# Mutating a minibinder against a PRD domain-containing protein

The target was a PRD domain-containing protein from Bacillaceae.

Target sequence: MNQIQLEEKLSILLTSRVITKNAFNTTLNTFVFLSEKLKKEVIKDSEMFWTHMAMALTRIKEGESEEVPANAIINEMYETPYKSAIEEVIDFIHSLAGLELPEGELVYFYLHLHKVIESNK

Starting minibinder: NPRSRRERRRQRDLRRMLPYAAELAAKERAGIATEADRKAFAFLAEVLKIQFGLTDAEVERGVEEEPAQ

Nothing here was measured in a lab: the structures were computed, and each mutation's effect was judged from the predicted interface.

1. The starting design served as the first baseline, the best design so far. Ile50→His changed a residue on the binder's second helix that rested against the target's Met48. The mutant was predicted to bind about as well, and Ile50 stayed. The histidine could not be placed reliably, so it is unclear whether its ring took over the contact.

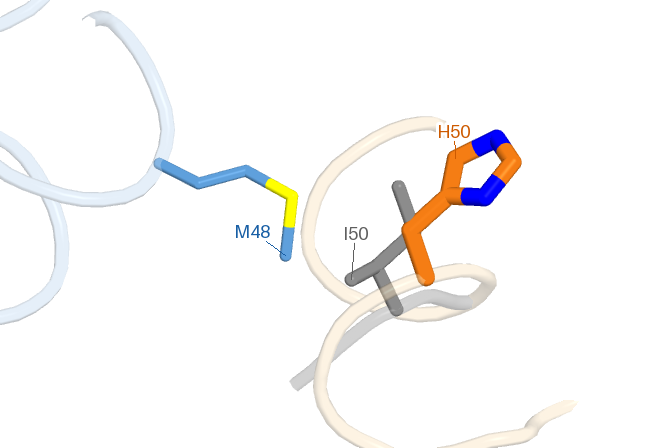
Ile50→His beside target Met48, with the old side chain in gray, the new one in orange and target residues in blue. Throughout, dashed lines are the polar contacts of just the one model drawn; some don't hold up in repeat predictions, and the text doesn't count them.

2. Phe43→Trp enlarged a second-helix ring that sat against the target's Lys9, Ile12, Leu13 and Glu47. This was predicted to diminish binding. No dependable picture of the new contacts emerged, but tryptophan's double ring may have been too broad for a patch that accommodated phenylalanine.

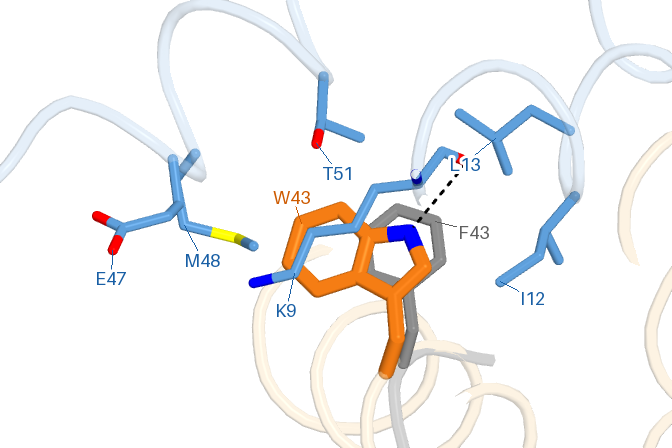
Phe43→Trp among target Lys9, Ile12, Leu13 and Glu47.

3. On the binder's first helix, Arg9→His replaced a side chain that lay against the target's Arg59 and Glu64. The mutant was predicted to bind better and became the baseline. His9 touched the same two residues, so those contacts alone did not explain the gain. A mostly neutral ring may have sat more comfortably beside the positive Arg59 in this version of the binder.

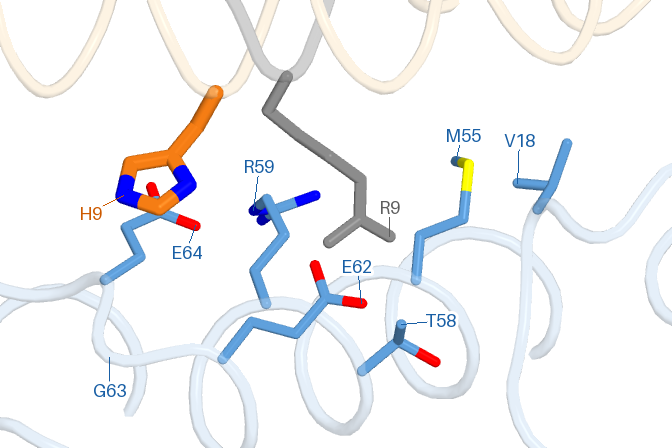
Arg9→His near target Arg59, Glu62 and Glu64.

4. Val47→Met put a longer, flexible side chain where the second helix met the target's Thr51. Binding was predicted to diminish, and valine was retained. Met47 reached both Thr51 and Met55 of the target, and binder Asp13 gained a contact with target Arg59. However, binder Arg12 lost its salt bridge to target Glu62, while binder His9 and Phe43 parted from target Glu64 and Glu47, respectively. The extra length probably shifted how the binder sat.

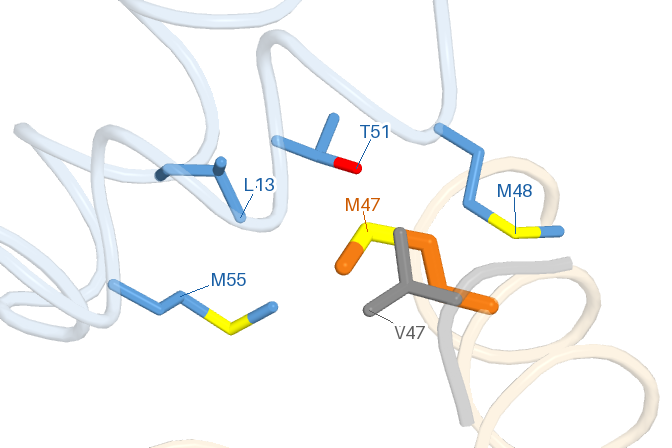
Val47→Met with target Leu13, Met48, Thr51 and Met55.

5. Ala40→Leu added hydrophobic bulk at a second-helix position touching the target's Ile12. The mutant was predicted to bind far worse. Its modelled arrangement was too uncertain to read, but alanine's single methyl group may already have filled the available space.

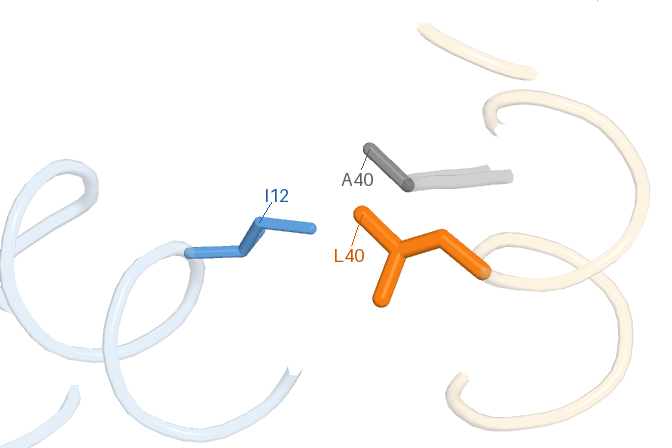
Ala40→Leu next to target Ile12.

6. Phe52→His swapped the second-helix ring lying on the target's Met55 for a smaller, more polar one. The swap was predicted to diminish binding and was dropped. His52 only grazed Met55. Methionine tends to pair well with nonpolar aromatic rings, and histidine was probably a poorer partner.

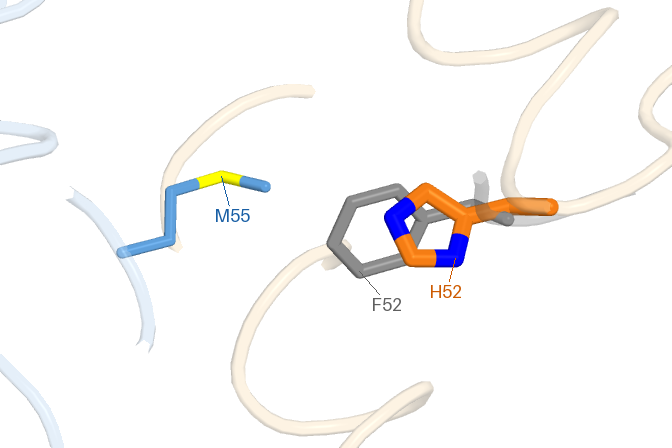
Phe52→His beside target Met55.

7. Arg16→Asp reversed a charge on the first helix, where the baseline's arginine touched the target's Val18 and formed a salt bridge with its Glu62. Predicted binding diminished sharply. The aspartate's placement was unresolved, though a short acidic side chain would be expected to give up the packing and repel Glu62.

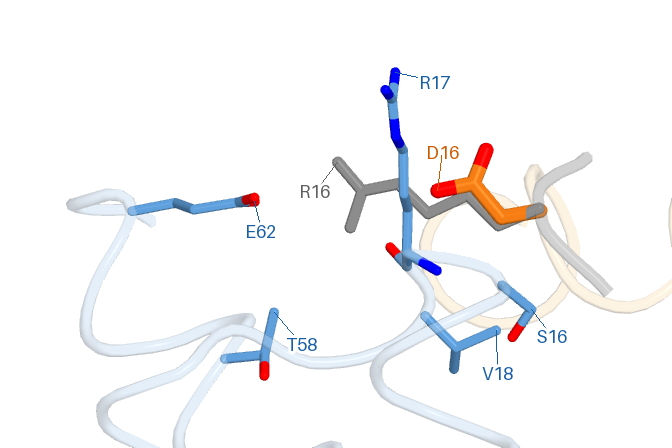
Arg16→Asp near target Arg17, Val18 and Glu62.

8. Phe43→Gln put a polar amide in place of the binder ring that met the target's Lys9, Ile12, Leu13 and Glu47. This mutant was predicted to bind far worse and gave no trustworthy view of its contacts. Glutamine probably could not replace the broad nonpolar face that covered Ile12 and Leu13.

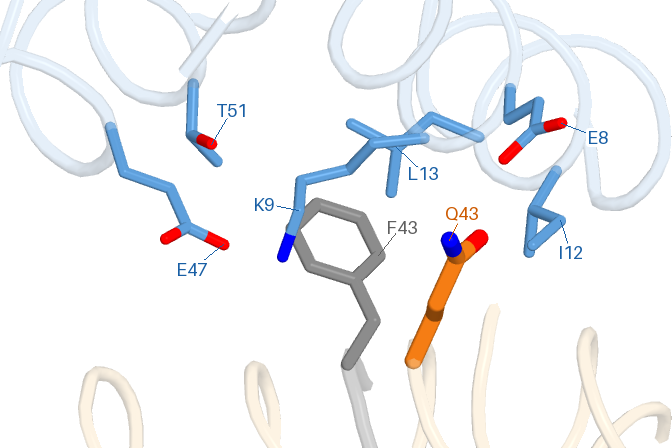
Phe43→Gln with target Lys9, Ile12, Leu13 and Glu47.

9. Phe43→Arg/Phe52→Leu replaced two binder rings at once, the first against the target's Lys9, Ile12, Leu13 and Glu47 and the second against its Met55. Together they were predicted to diminish binding greatly. Neither new side chain could be located with confidence. A positive charge near target Lys9 and less coverage of Met55 were both plausible costs, but their shares could not be separated.

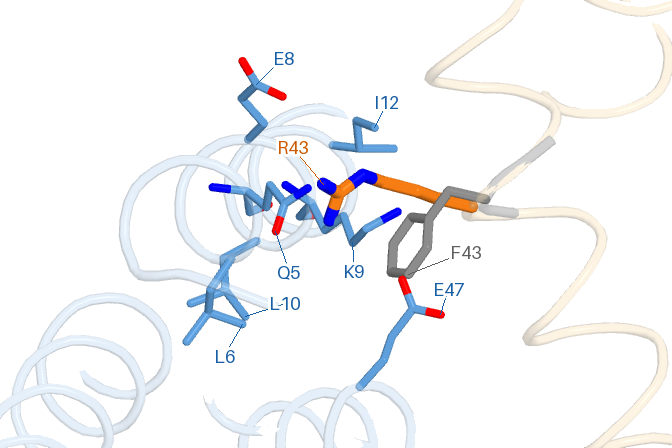
Phe43→Arg, with the mutant laid onto the earlier design's pose, near target Lys9, Ile12 and Glu47.

10. Ala40→Tyr placed a large aromatic group where the binder's alanine met the target's Ile12. The mutant was predicted to bind much worse, and the tyrosine's position remained uncertain. Since leucine had fared similarly, the likeliest reading is that the second helix passed too close to the target here to admit a bulky side chain.

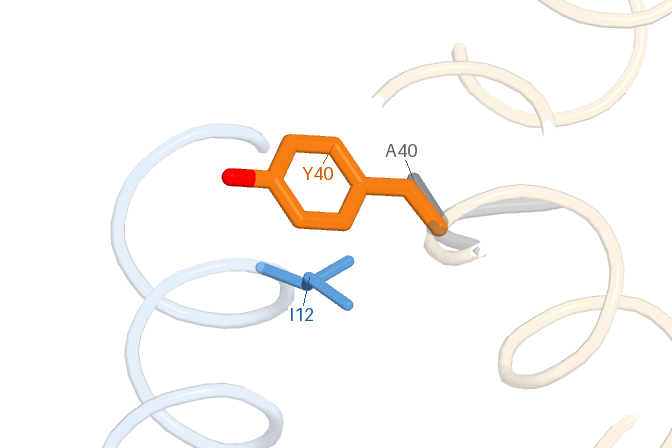
Ala40→Tyr next to target Ile12.

11. Gln51→Phe changed a second-helix residue that leaned on the target's Met48 and hydrogen-bonded to its backbone. The mutation was predicted to boost binding and joined His9 in the baseline. Phe51 could not make that hydrogen bond, but it spread across target Met48, Thr51, His52 and Met55, and this wider packing probably outweighed the loss. Elsewhere, binder Arg16 settled against target Arg17 and hydrogen-bonded to its backbone despite their like charges. Binder Asp13 lost a salt bridge to target Arg59, and binder Val47 left target Thr51.

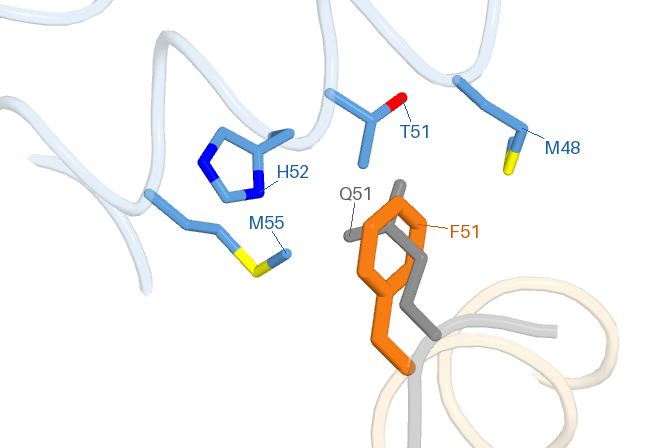
Gln51→Phe among target Met48, Thr51, His52 and Met55.

12. Phe52→Asn exchanged the neighboring binder ring, still resting on the target's Met55, for a small amide. The mutant was predicted to bind worse. Asn52 made no lasting contact with the target, and although binder Tyr20 picked up target Thr15, binder Phe43 lost target Glu47. As with histidine, a smaller polar residue seemed unable to cover the methionine.

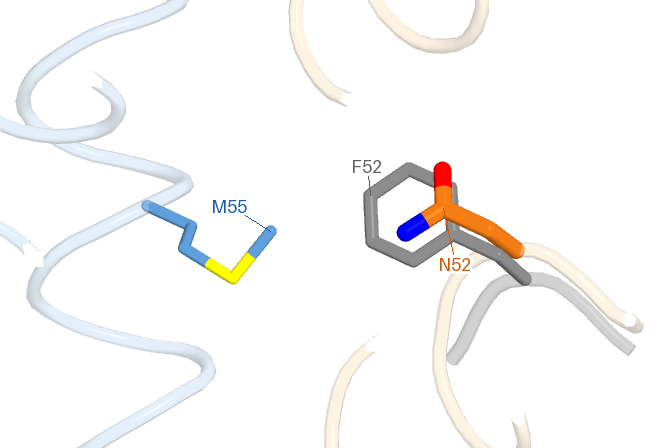
Phe52→Asn beside target Met55.

13. His9→Asp brought a negative charge to a first-helix position that now touched the target's Arg59 and Glu62. It was predicted to diminish binding by a wide margin. Asp9 kept only the Arg59 contact. The salt bridge from binder Arg12 to Glu62 also disappeared, as did binder Val47's contact with target Met55. Repulsion from the target's Glu62 and Glu64 probably outweighed any attraction to Arg59.

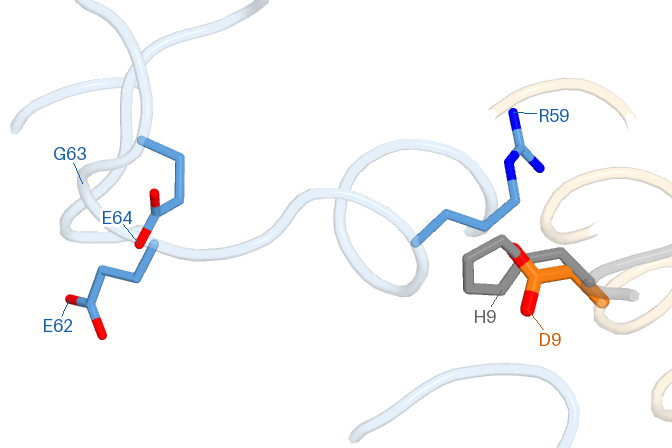
His9→Asp near target Arg59, Glu62 and Glu64.

14. Arg12→Asn shortened and neutralized a first-helix side chain that lay along the target's Glu62 and formed a salt bridge with it. The mutant was predicted to bind far worse. Asn12 found no consistent partner on the target, and binder Val47 came away from target Met55. Asparagine apparently lacked the reach and charge needed to hold the glutamate.

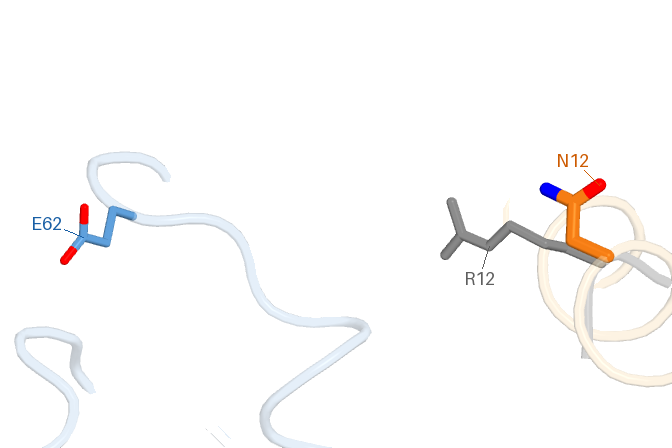
Arg12→Asn with target Glu62.

15. His9→Arg/Leu14→Ile made two changes on the first helix. His9 had touched the target's Arg59 and Glu62, while Leu14 had no persistent target contact. The pair was predicted to boost binding, and both were carried forward. Arg9 lay against target Arg59 and Glu64 and formed a salt bridge with Glu62, Ile14 stayed off the interface, and binder Val47 lost target Met55. The salt bridge may have helped, but histidine had outranked arginine in mutant 3, before Phe51 and Ile14 were present. The preference at position 9 may therefore depend on the rest of the binder, and neither mutation can take the credit alone.

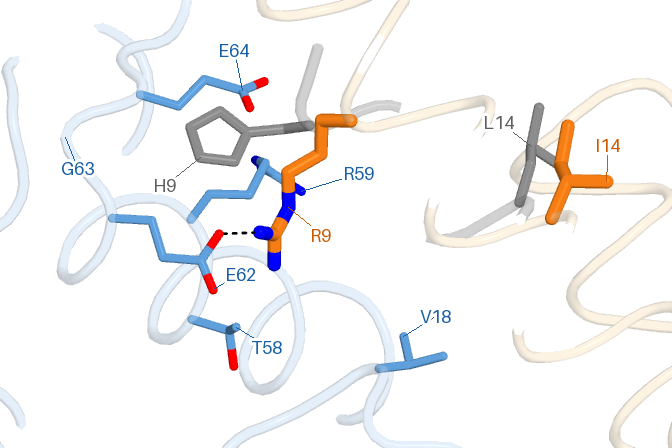
His9→Arg/Leu14→Ile with target Val18, Arg59, Glu62 and Glu64.

16. Pro19→Gln replaced a first-helix proline that had no regular contact with the target. The mutant was predicted to bind better and became the baseline. Gln19 merely brushed target Arg17, but binder Tyr20 gained contacts with target Ile12 and Thr15, and binder Arg9 added a hydrogen bond to the backbone of target Glu62. Binder Phe43 lost touch with target Glu47. Proline interrupts a helix's backbone hydrogen bonds, so removing it may have let this helix fit more closely.

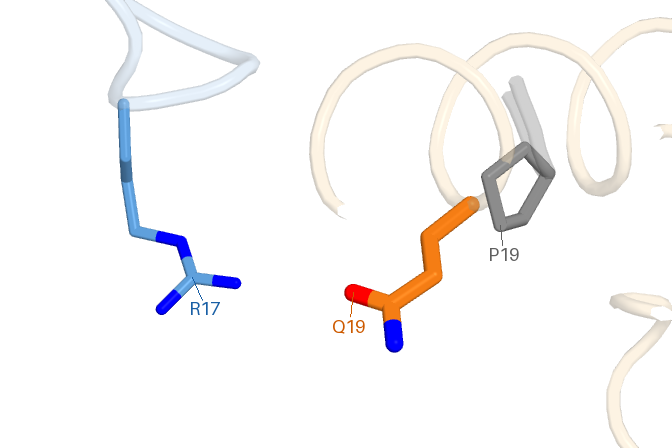
Pro19→Gln near target Arg17.

17. Arg12→Tyr substituted an uncharged aromatic residue for one of the binder arginines salt-bridged to the target's Glu62. Binding was predicted to diminish steeply. Tyr12 only skimmed target Arg17. The binder's Arg6 and Arg9 both lost salt bridges to target Glu64, and Arg9 also lost its hydrogen bond to the Glu62 backbone. Taken with the asparagine result, this suggested that Arg12's charge pairing helped hold other contacts in place.

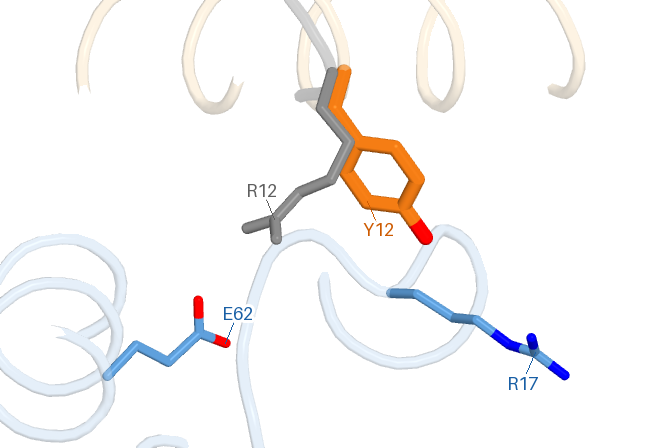
Arg12→Tyr with target Arg17 and Glu62.

18. Tyr20→Leu trimmed a first-helix residue that covered the target's Ile12, Thr15 and Ser16. Predicted binding was essentially unchanged, and the baseline kept its tyrosine. Leu20 still met Thr15 and Ser16 but no longer reached Ile12, which suggested that this particular contact added little.

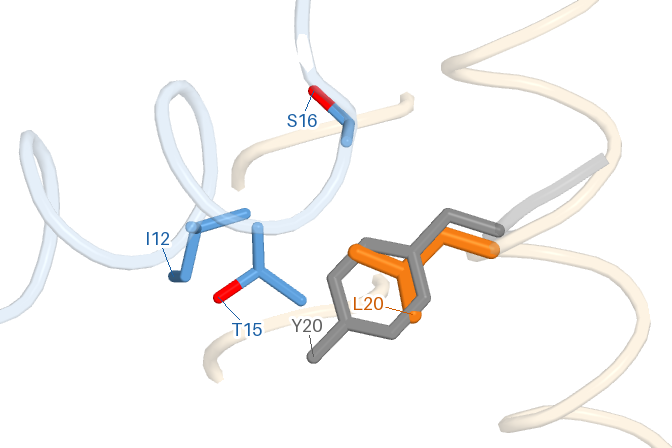
Tyr20→Leu beside target Ile12, Thr15 and Ser16.

The best design overall was mutant 16, which was predicted to bind far better than the start and had a confidently modelled interface. It carried Leu14→Ile/Pro19→Gln/Gln51→Phe, with position 9 back at its original arginine.

Final sequence: NPRSRRERRRQRDIRRMLQYAAELAAKERAGIATEADRKAFAFLAEVLKIFFGLTDAEVERGVEEEPAQ

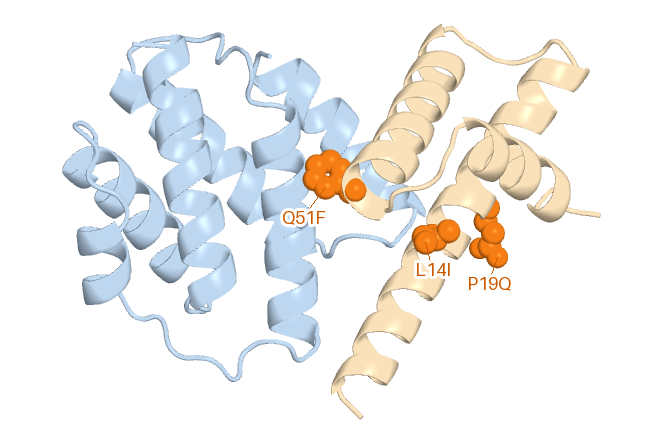
The whole final complex, with the target in pale blue, the binder in pale orange and side chains that differ from the start as orange spheres.

For this target, the predictions favor a binder with fitted nonpolar packing on one helix and long, positive side chains on the other. On the binder's second helix, they favor Phe43 against the target's Lys9, Ile12 and Leu13, Phe51 across its Met48, Thr51, His52 and Met55, and Phe52 on its Met55. Polar replacements at 43 and 52 lowered predicted binding. So did extra bulk at Ala40, Phe43 and Val47, so a larger hydrophobic residue is no sure gain.

On the binder's first helix, the predictions favor Arg12 paired with target Glu62 and Arg16 beside the target loop holding Arg17. Binder Arg6 and Arg9 added salt bridges to the target's acidic Glu62 and Glu64 region, although histidine also served at position 9. The changes to avoid here are aspartate at 9 or 16 and loss of the charge at 12. Glutamine is preferred over proline at 19, probably for the helix's shape, while positions 20 and 50 each tolerated the one substitution tried.